Designing a nanobody against an anti-anti-sigma factor

The target is an anti-anti-sigma factor from Streptomycetaceae: MDAPYSFTCTAEVGDDGILALRPRGDIDIAARSVLTHAQLALRPGLRGVHLDFDAVPFMDTTVLRFLSSLHARCSAFAVPLRITGLRPQHHRLLTLAEYRLPTT

The starting nanobody, numbered sequentially rather than by an antibody scheme: EVQLVESGGGLVQAGGSLGLSCSASGLIDDFNIMGWYRQAPGKQREFVARIGFFGVTNYADTVKGRFTISRDNAKNTVYLQMNSLKPEDTAVYYCSSRTLSGRRYWGQGTLVTVSS

Predicted structure:
Amino acid sequence: MDAPYSFTCTAEVGDDGILALRPRGDIDIAARSVLTHAQLALRPGLRGVHLDFDAVPFMDTTVLRFLSSLHARCSAFAVPLRITGLRPQHHRLLTLAEYRLPTT
Amino acid sequence: EVQLVESGGGLVQAGGSLGLSCSASGLIDDFNIMGWYRQAPGKQREFVARIGFFGVTNYADTVKGRFTISRDNAKNTVYLQMNSLKPEDTAVYYCSSRTLSGRRYWGQGTLVTVSS
Repeated sequence: MDAPYSFTCTAEVGDDGILALRPRGDIDIAARSVLTHAQLALRPGLRGVHLDFDAVPFMDTTVLRFLSSLHARCSAFAVPLRITGLRPQHHRLLTLAEYRLPTT
Repeated sequence: EVQLVESGGGLVQAGGSLGLSCSASGLIDDFNIMGWYRQAPGKQREFVARIGFFGVTNYADTVKGRFTISRDNAKNTVYLQMNSLKPEDTAVYYCSSRTLSGRRYWGQGTLVTVSS
């Protein structure tokens, strides 16, 4: 049985060609390597990337480096990025950092 | 320790162009808002331009349309492209970095002289 507080992130490409990234648990410094590894599924030819934060109760500034890298890779591969599942705490952090969510 | 090092200053004729850059060290883990301020002799330091980690920009009204700020996060470097320069743009230009917690750091300044 996995520890109840471990951080994970699934990375799956659906039949629609969308890479779904689903982090689960708090995003802090301990999540960095898992998030970096999950990004390796991103490649040219995907129809899009969907990052869903629904299972993330809390995030600190660790998420900002991840978002910066993900945005750069999506741009380099011309793959659209969609972000959903943000909570009020997430919005406060992203607003403070002046991060603009991608349009739907 | 945090260090900001400006470069690119110099003498340029009115109507000319000049590019400044500022390299930051010691800020790798901070998501900073970087920018430029300037101070002419006998005047207070004034805001010129800023750019957030994710690229949101703001400009002083006096430079809009003439100056462009940009950044390269991989190099922790911010740039200021100055076009259509005027003698009133003559100043020491200072790079600035502000962390998300509000702490601000300054560079040593680089002199820009615009001759008429």

All structures here are predicted, and every verdict on binding is computed from them rather than measured.

1. Problem: What happens when Phe54 to Tyr is made in the nanobody's CDR2? Solution: This replacement is expected to hurt. Phe54 lies against the target's Leu64, Leu67, Ser68 and Tyr99, whereas the variant has no reliable pose. The added hydroxyl probably suits this largely nonpolar patch poorly. The parent sequence, meaning the best design so far, changes only when a variant beats it.

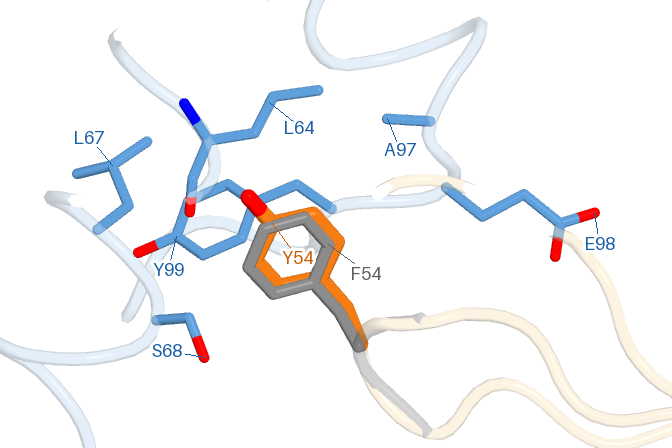
Phe54 to Tyr laid onto the parent pose near target Leu64, Leu67 and Tyr99, with the old side chain gray, the new orange and the target's residues blue. These views use one predicted model apiece and draw its polar contacts as dashes; a bond that most other predictions lack is treated as absent in the text.

2. Problem: How do Phe53 to Leu and Val56 to Asn fare together in CDR2? Solution: The pair is expected to help and enters the parent sequence. Position 53 moves from target Ser68 to Leu64 and Arg65. Val56 rested on target Glu98 and Arg100; Asn56 hydrogen-bonds to the Glu98 backbone. Binder Asp30 also gains contacts, while Phe31 and Leu100 lose some. Neither replacement can be credited alone.

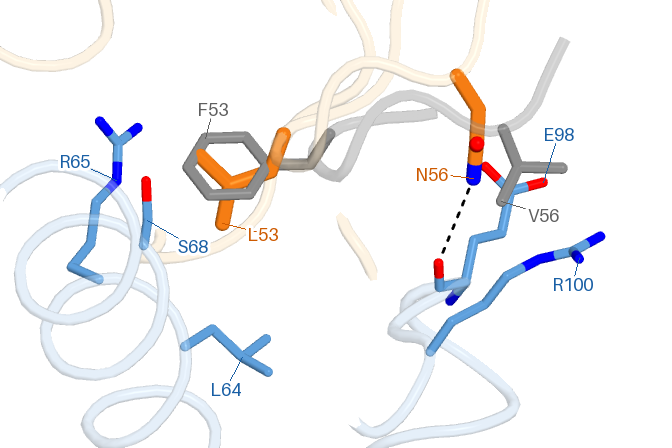
Phe53 to Leu and Val56 to Asn, with target Leu64, Arg65, Ser68, Glu98 and Arg100.

3. Problem: What does Asp30 to Thr do in CDR1? Solution: It is expected to hurt badly. Asp30 forms a salt bridge with target Arg32, touches Thr61 and Thr62, and makes a backbone hydrogen bond to Arg65. With threonine the pose becomes uncertain, plausibly because no negative charge remains to meet those arginines.

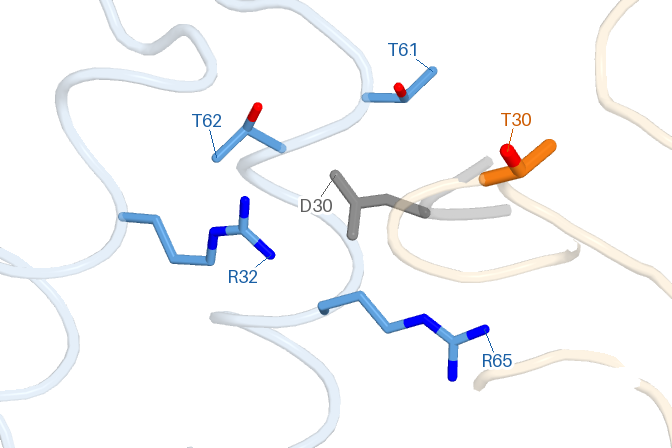
Asp30 to Thr, with target Arg32, Thr61, Thr62 and Arg65.

4. Problem: What follows from Leu53 to His? Solution: Histidine is expected to help, so it is carried forward. Leucine leaned on target Leu64 and Arg65; the polar ring instead hydrogen-bonds to Ser68, a likely source of the gain. The pose also shifts: binder Asp30 moves its salt bridge from target Arg32 to Arg65, Phe31 regains Arg65, and Ile33 reaches Ala97.

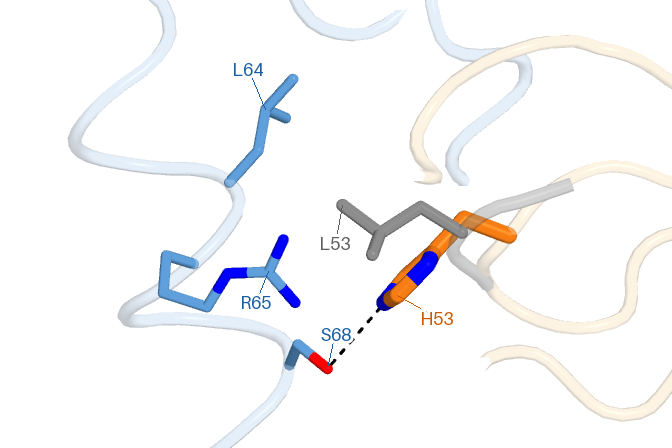
Leu53 to His, with target Leu64, Arg65 and Ser68.

5. Problem: What comes of Asn58 to Phe in CDR2 with Gly102 to Leu in CDR3? Solution: Together they are expected to help, and both join the parent sequence. Position 58 only grazes target Glu98 before and after. Gly102 had no stable partner, but Leu102 meets target Leu96. That nonpolar contact could explain the gain, though the replacements are not tested separately.

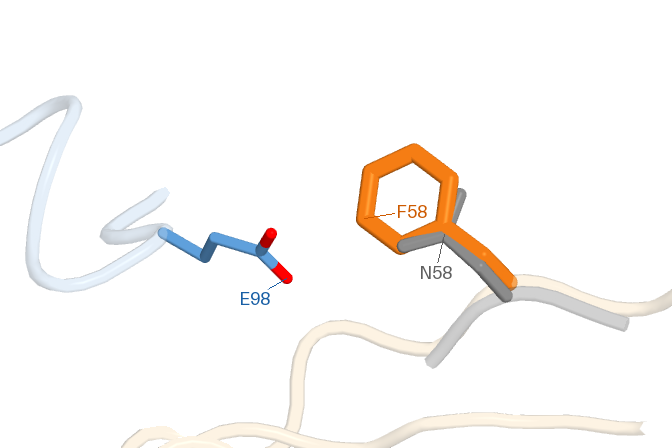
Asn58 to Phe, with target Glu98.

6. Problem: How does a variant with Phe31 to Arg and Asn56 to Lys compare? Solution: These are expected to hurt considerably, and no dependable pose emerges. In the parent sequence, Phe31 covers target Leu64 and Arg65, and Asn56 now hydrogen-bonds to target Arg100. Each replacement puts a positive charge near an arginine, so either may cause repulsion.

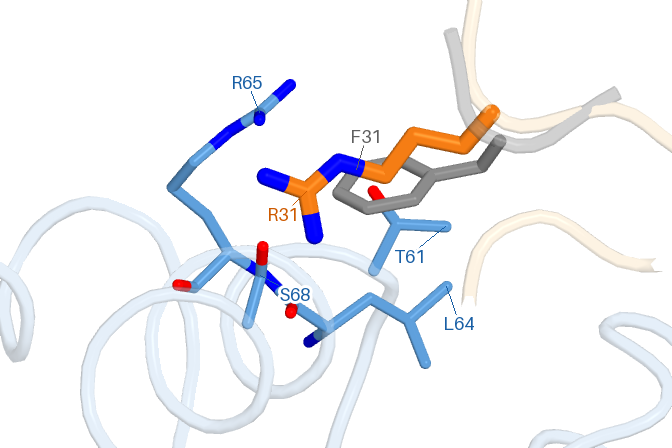
Phe31 to Arg laid onto the parent pose, near target Leu64 and Arg65.

7. Problem: What is the effect of Ile33 to Pro in CDR1? Solution: Proline is expected to hurt. Isoleucine touches target Ala97 and Glu98, while proline keeps only Glu98. Its compact ring apparently lacks the reach, and may also constrain the backbone.

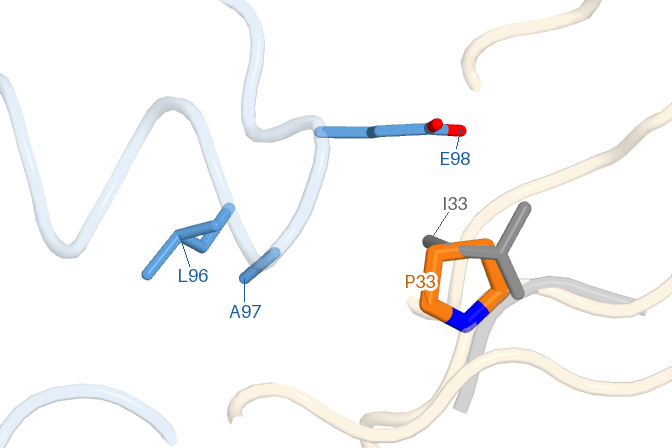
Ile33 to Pro, with target Ala97 and Glu98.

8. Problem: What about Asp30 to Tyr alongside Arg98 to Lys in CDR3? Solution: The combination is expected to hurt severely, leaving the docking unresolved. Tyrosine cannot reproduce the salt bridge to target Arg65. Binder Arg98 pairs with target Glu98 and hydrogen-bonds to the Leu96 backbone; lysine keeps the charge but may not manage both. Either change could be responsible.

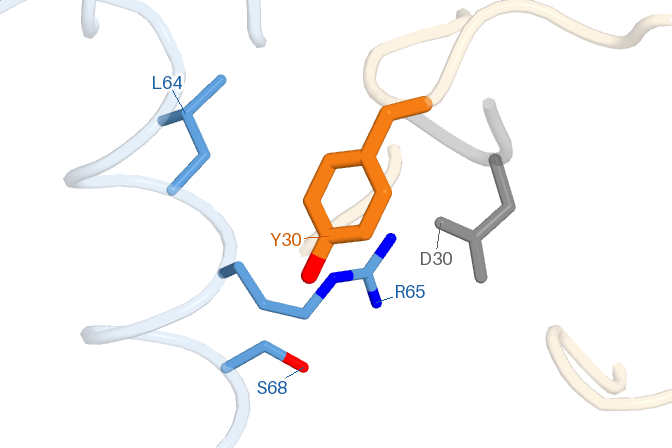
Asp30 to Tyr laid onto the parent pose, near target Leu64, Arg65 and Ser68.

9. Problem: How does Ile33 to Phe turn out? Solution: This is expected to hurt greatly. Isoleucine's fit against target Ala97 and Glu98 gives way to an uncertain pose, perhaps because the ring is too bulky. Taken with proline, this suggests a space of quite specific size.

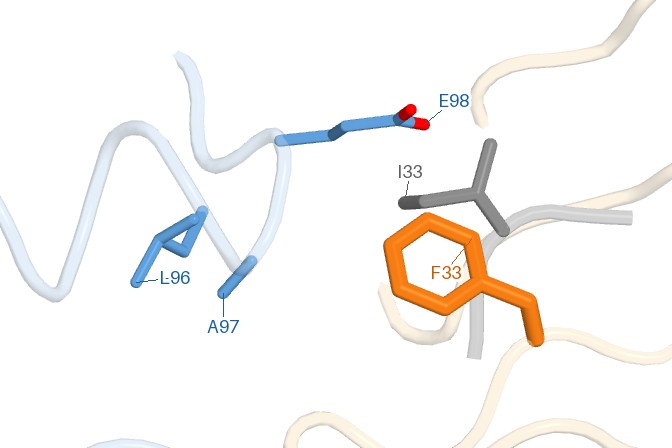
Ile33 to Phe, with target Leu96, Ala97 and Glu98.

10. Problem: What results from Phe31 to Ile with Leu100 to Phe in CDR3? Solution: Both stay nonpolar, yet the pair is expected to hurt badly. Phe31 sat on target Leu64 and Arg65, and binder Leu100 on target Leu96 and Ala97; the variant cannot be placed reliably. Shape probably matters at one or both sites.

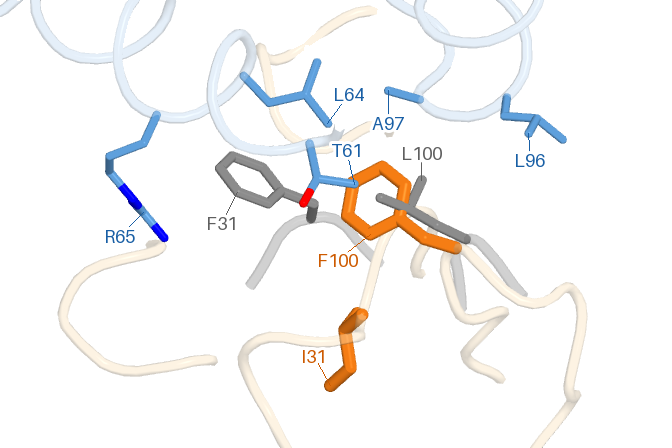
Leu100 to Phe and Phe31 to Ile laid onto the parent pose, with target Leu64, Arg65, Leu96 and Ala97.

11. Problem: What does the binder's Arg98 to Thr do alone? Solution: It is expected to hurt substantially. The salt bridge to target Glu98 and the hydrogen bond to the Leu96 backbone both vanish. Threonine, short and neutral, makes no lasting contact, suggesting that arginine's reach and charge anchor CDR3.

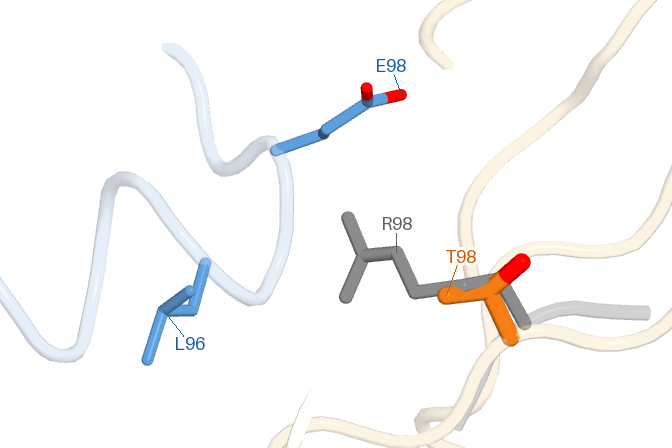
Binder Arg98 to Thr, with target Leu96 and Glu98.

12. Problem: How do Asp30 to Thr and Leu102 to Ile perform together? Solution: They are expected to hurt. Thr30 loses the salt bridge to target Arg65, and Ile102 merely brushes target Leu96, where leucine sat firmly. Their shares are unknown, although Thr30 was also unfavorable alone in an earlier parent sequence.

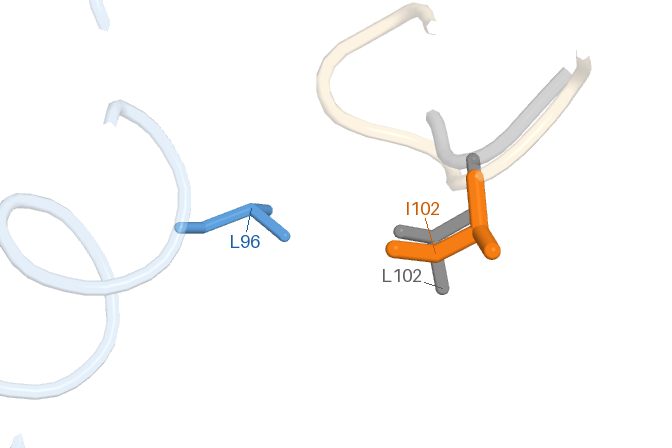
Leu102 to Ile, with target Leu96.

13. Problem: What if His53 to Tyr accompanies Leu100 to Phe? Solution: This variant is expected to hurt a great deal. Tyr53 trades target Ser68 for Leu64 and a hydrogen bond to the Arg65 backbone. Phe100 adds target Thr61 and Leu64 to its neighbors. However, binder Ile33 loses target Ala97, Asn56 stops resting on Arg100, and binder Arg98 loses its bond to Leu96. The larger rings may gain contacts by displacing more valuable ones.

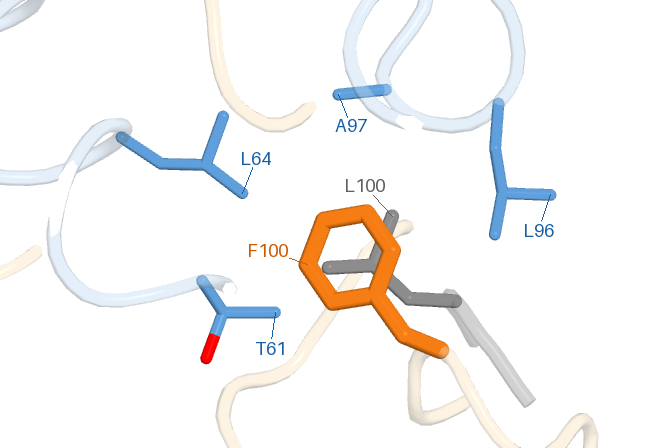
Leu100 to Phe, with target Thr61, Leu64, Leu96 and Ala97.

14. Problem: Where do Asp30 to Leu and Leu102 to Ser lead? Solution: Jointly they are expected to hurt heavily. Neither new residue holds on to the target, so the Arg65 salt bridge and a Leu96 contact are gone. The likely reason is mismatched chemistry: nonpolar facing a charge, and small and polar facing a leucine.

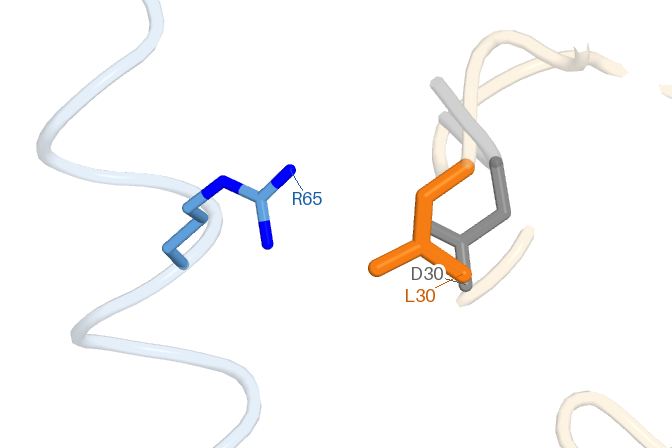
Asp30 to Leu, with target Arg65.

15. Problem: What is the outcome of Asn56 to Asp with Leu100 to Met? Solution: These replacements are expected to hurt markedly. The nanobody docks differently: Asp56 leaves target Arg100 for Arg92, and Met100 leaves target Leu96 and Ala97 for Ile83 and Leu86. Aspartate might seem suited to Arg100, and the contacts do not explain the move.

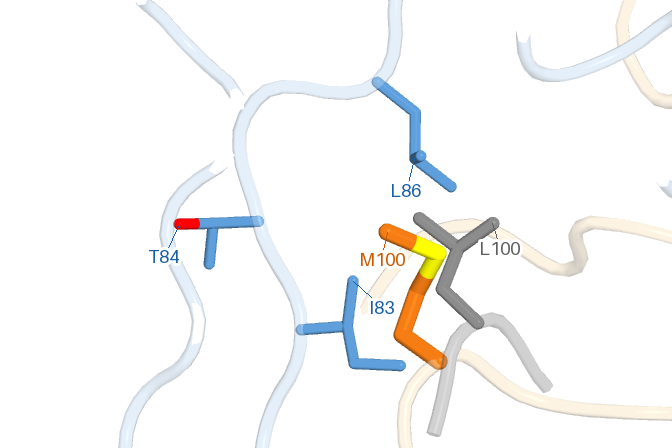
Leu100 to Met, with the old binder laid onto the new pose near target Ile83, Thr84 and Leu86.

16. Problem: How does Phe54 to Glu fare with Leu100 to Val? Solution: The two are expected to hurt sharply, and no trustworthy pose remains. Glutamate would bring a charge among target Leu64, Leu67 and Tyr99, while valine may fall short of Leu96 and Ala97. Their effects cannot be separated.

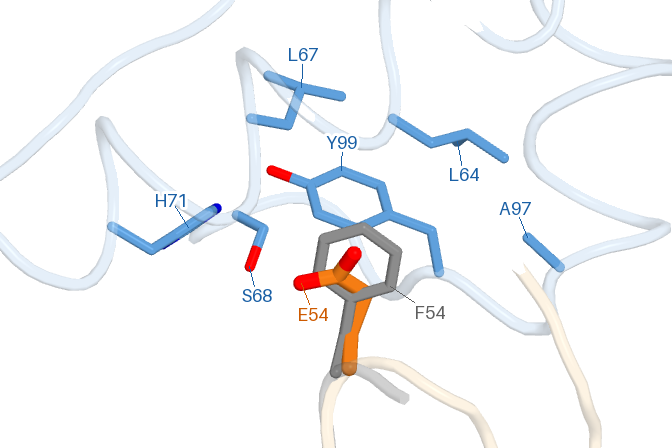
Phe54 to Glu laid onto the parent pose, near target Leu64, Leu67, Ser68 and Tyr99.

The best design is variant 5, which carries His53, Asn56, Phe58 and Leu102. It has a confidently modelled interface and is predicted to bind far better than the start.

Its sequence is: EVQLVESGGGLVQAGGSLGLSCSASGLIDDFNIMGWYRQAPGKQREFVARIGHFGNTFYADTVKGRFTISRDNAKNTVYLQMNSLKPEDTAVYYCSSRTLSLRRYWGQGTLVTVSS

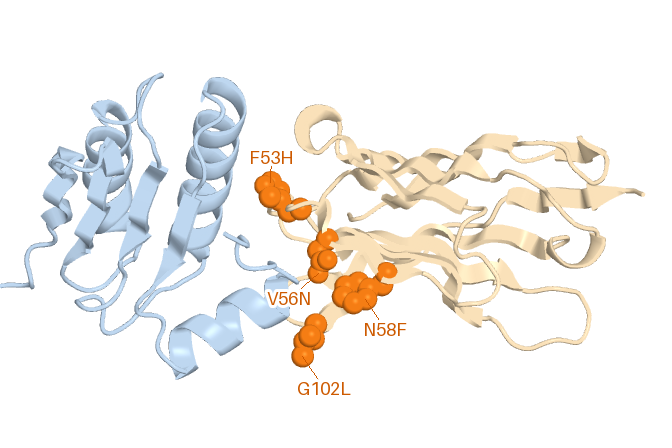
The final complex, with the target pale blue, the binder pale orange and side chains that differ from the start as orange spheres.

The predictions favor closely fitted nonpolar side chains on the target's helices: binder Phe54 on Leu64, Leu67 and the neighboring loop's Tyr99; Phe31 on Leu64 and Arg65; Ile33 on Ala97; and Leu100 and Leu102 on Leu96. Around these, they favor matched polar partners: binder Asp30 for target Arg65, His53 for Ser68, Asn56 for target Arg100, and binder Arg50 and Arg98 for target Glu98.

Single replacements argue against removing the charge at binder positions 30 or 98, adding a hydroxyl at 54, or placing proline or an aromatic ring at 33. Paired replacements caution, less decisively, against charges at 31, 54 and 56, and against reshaping the leucines at 100 and 102.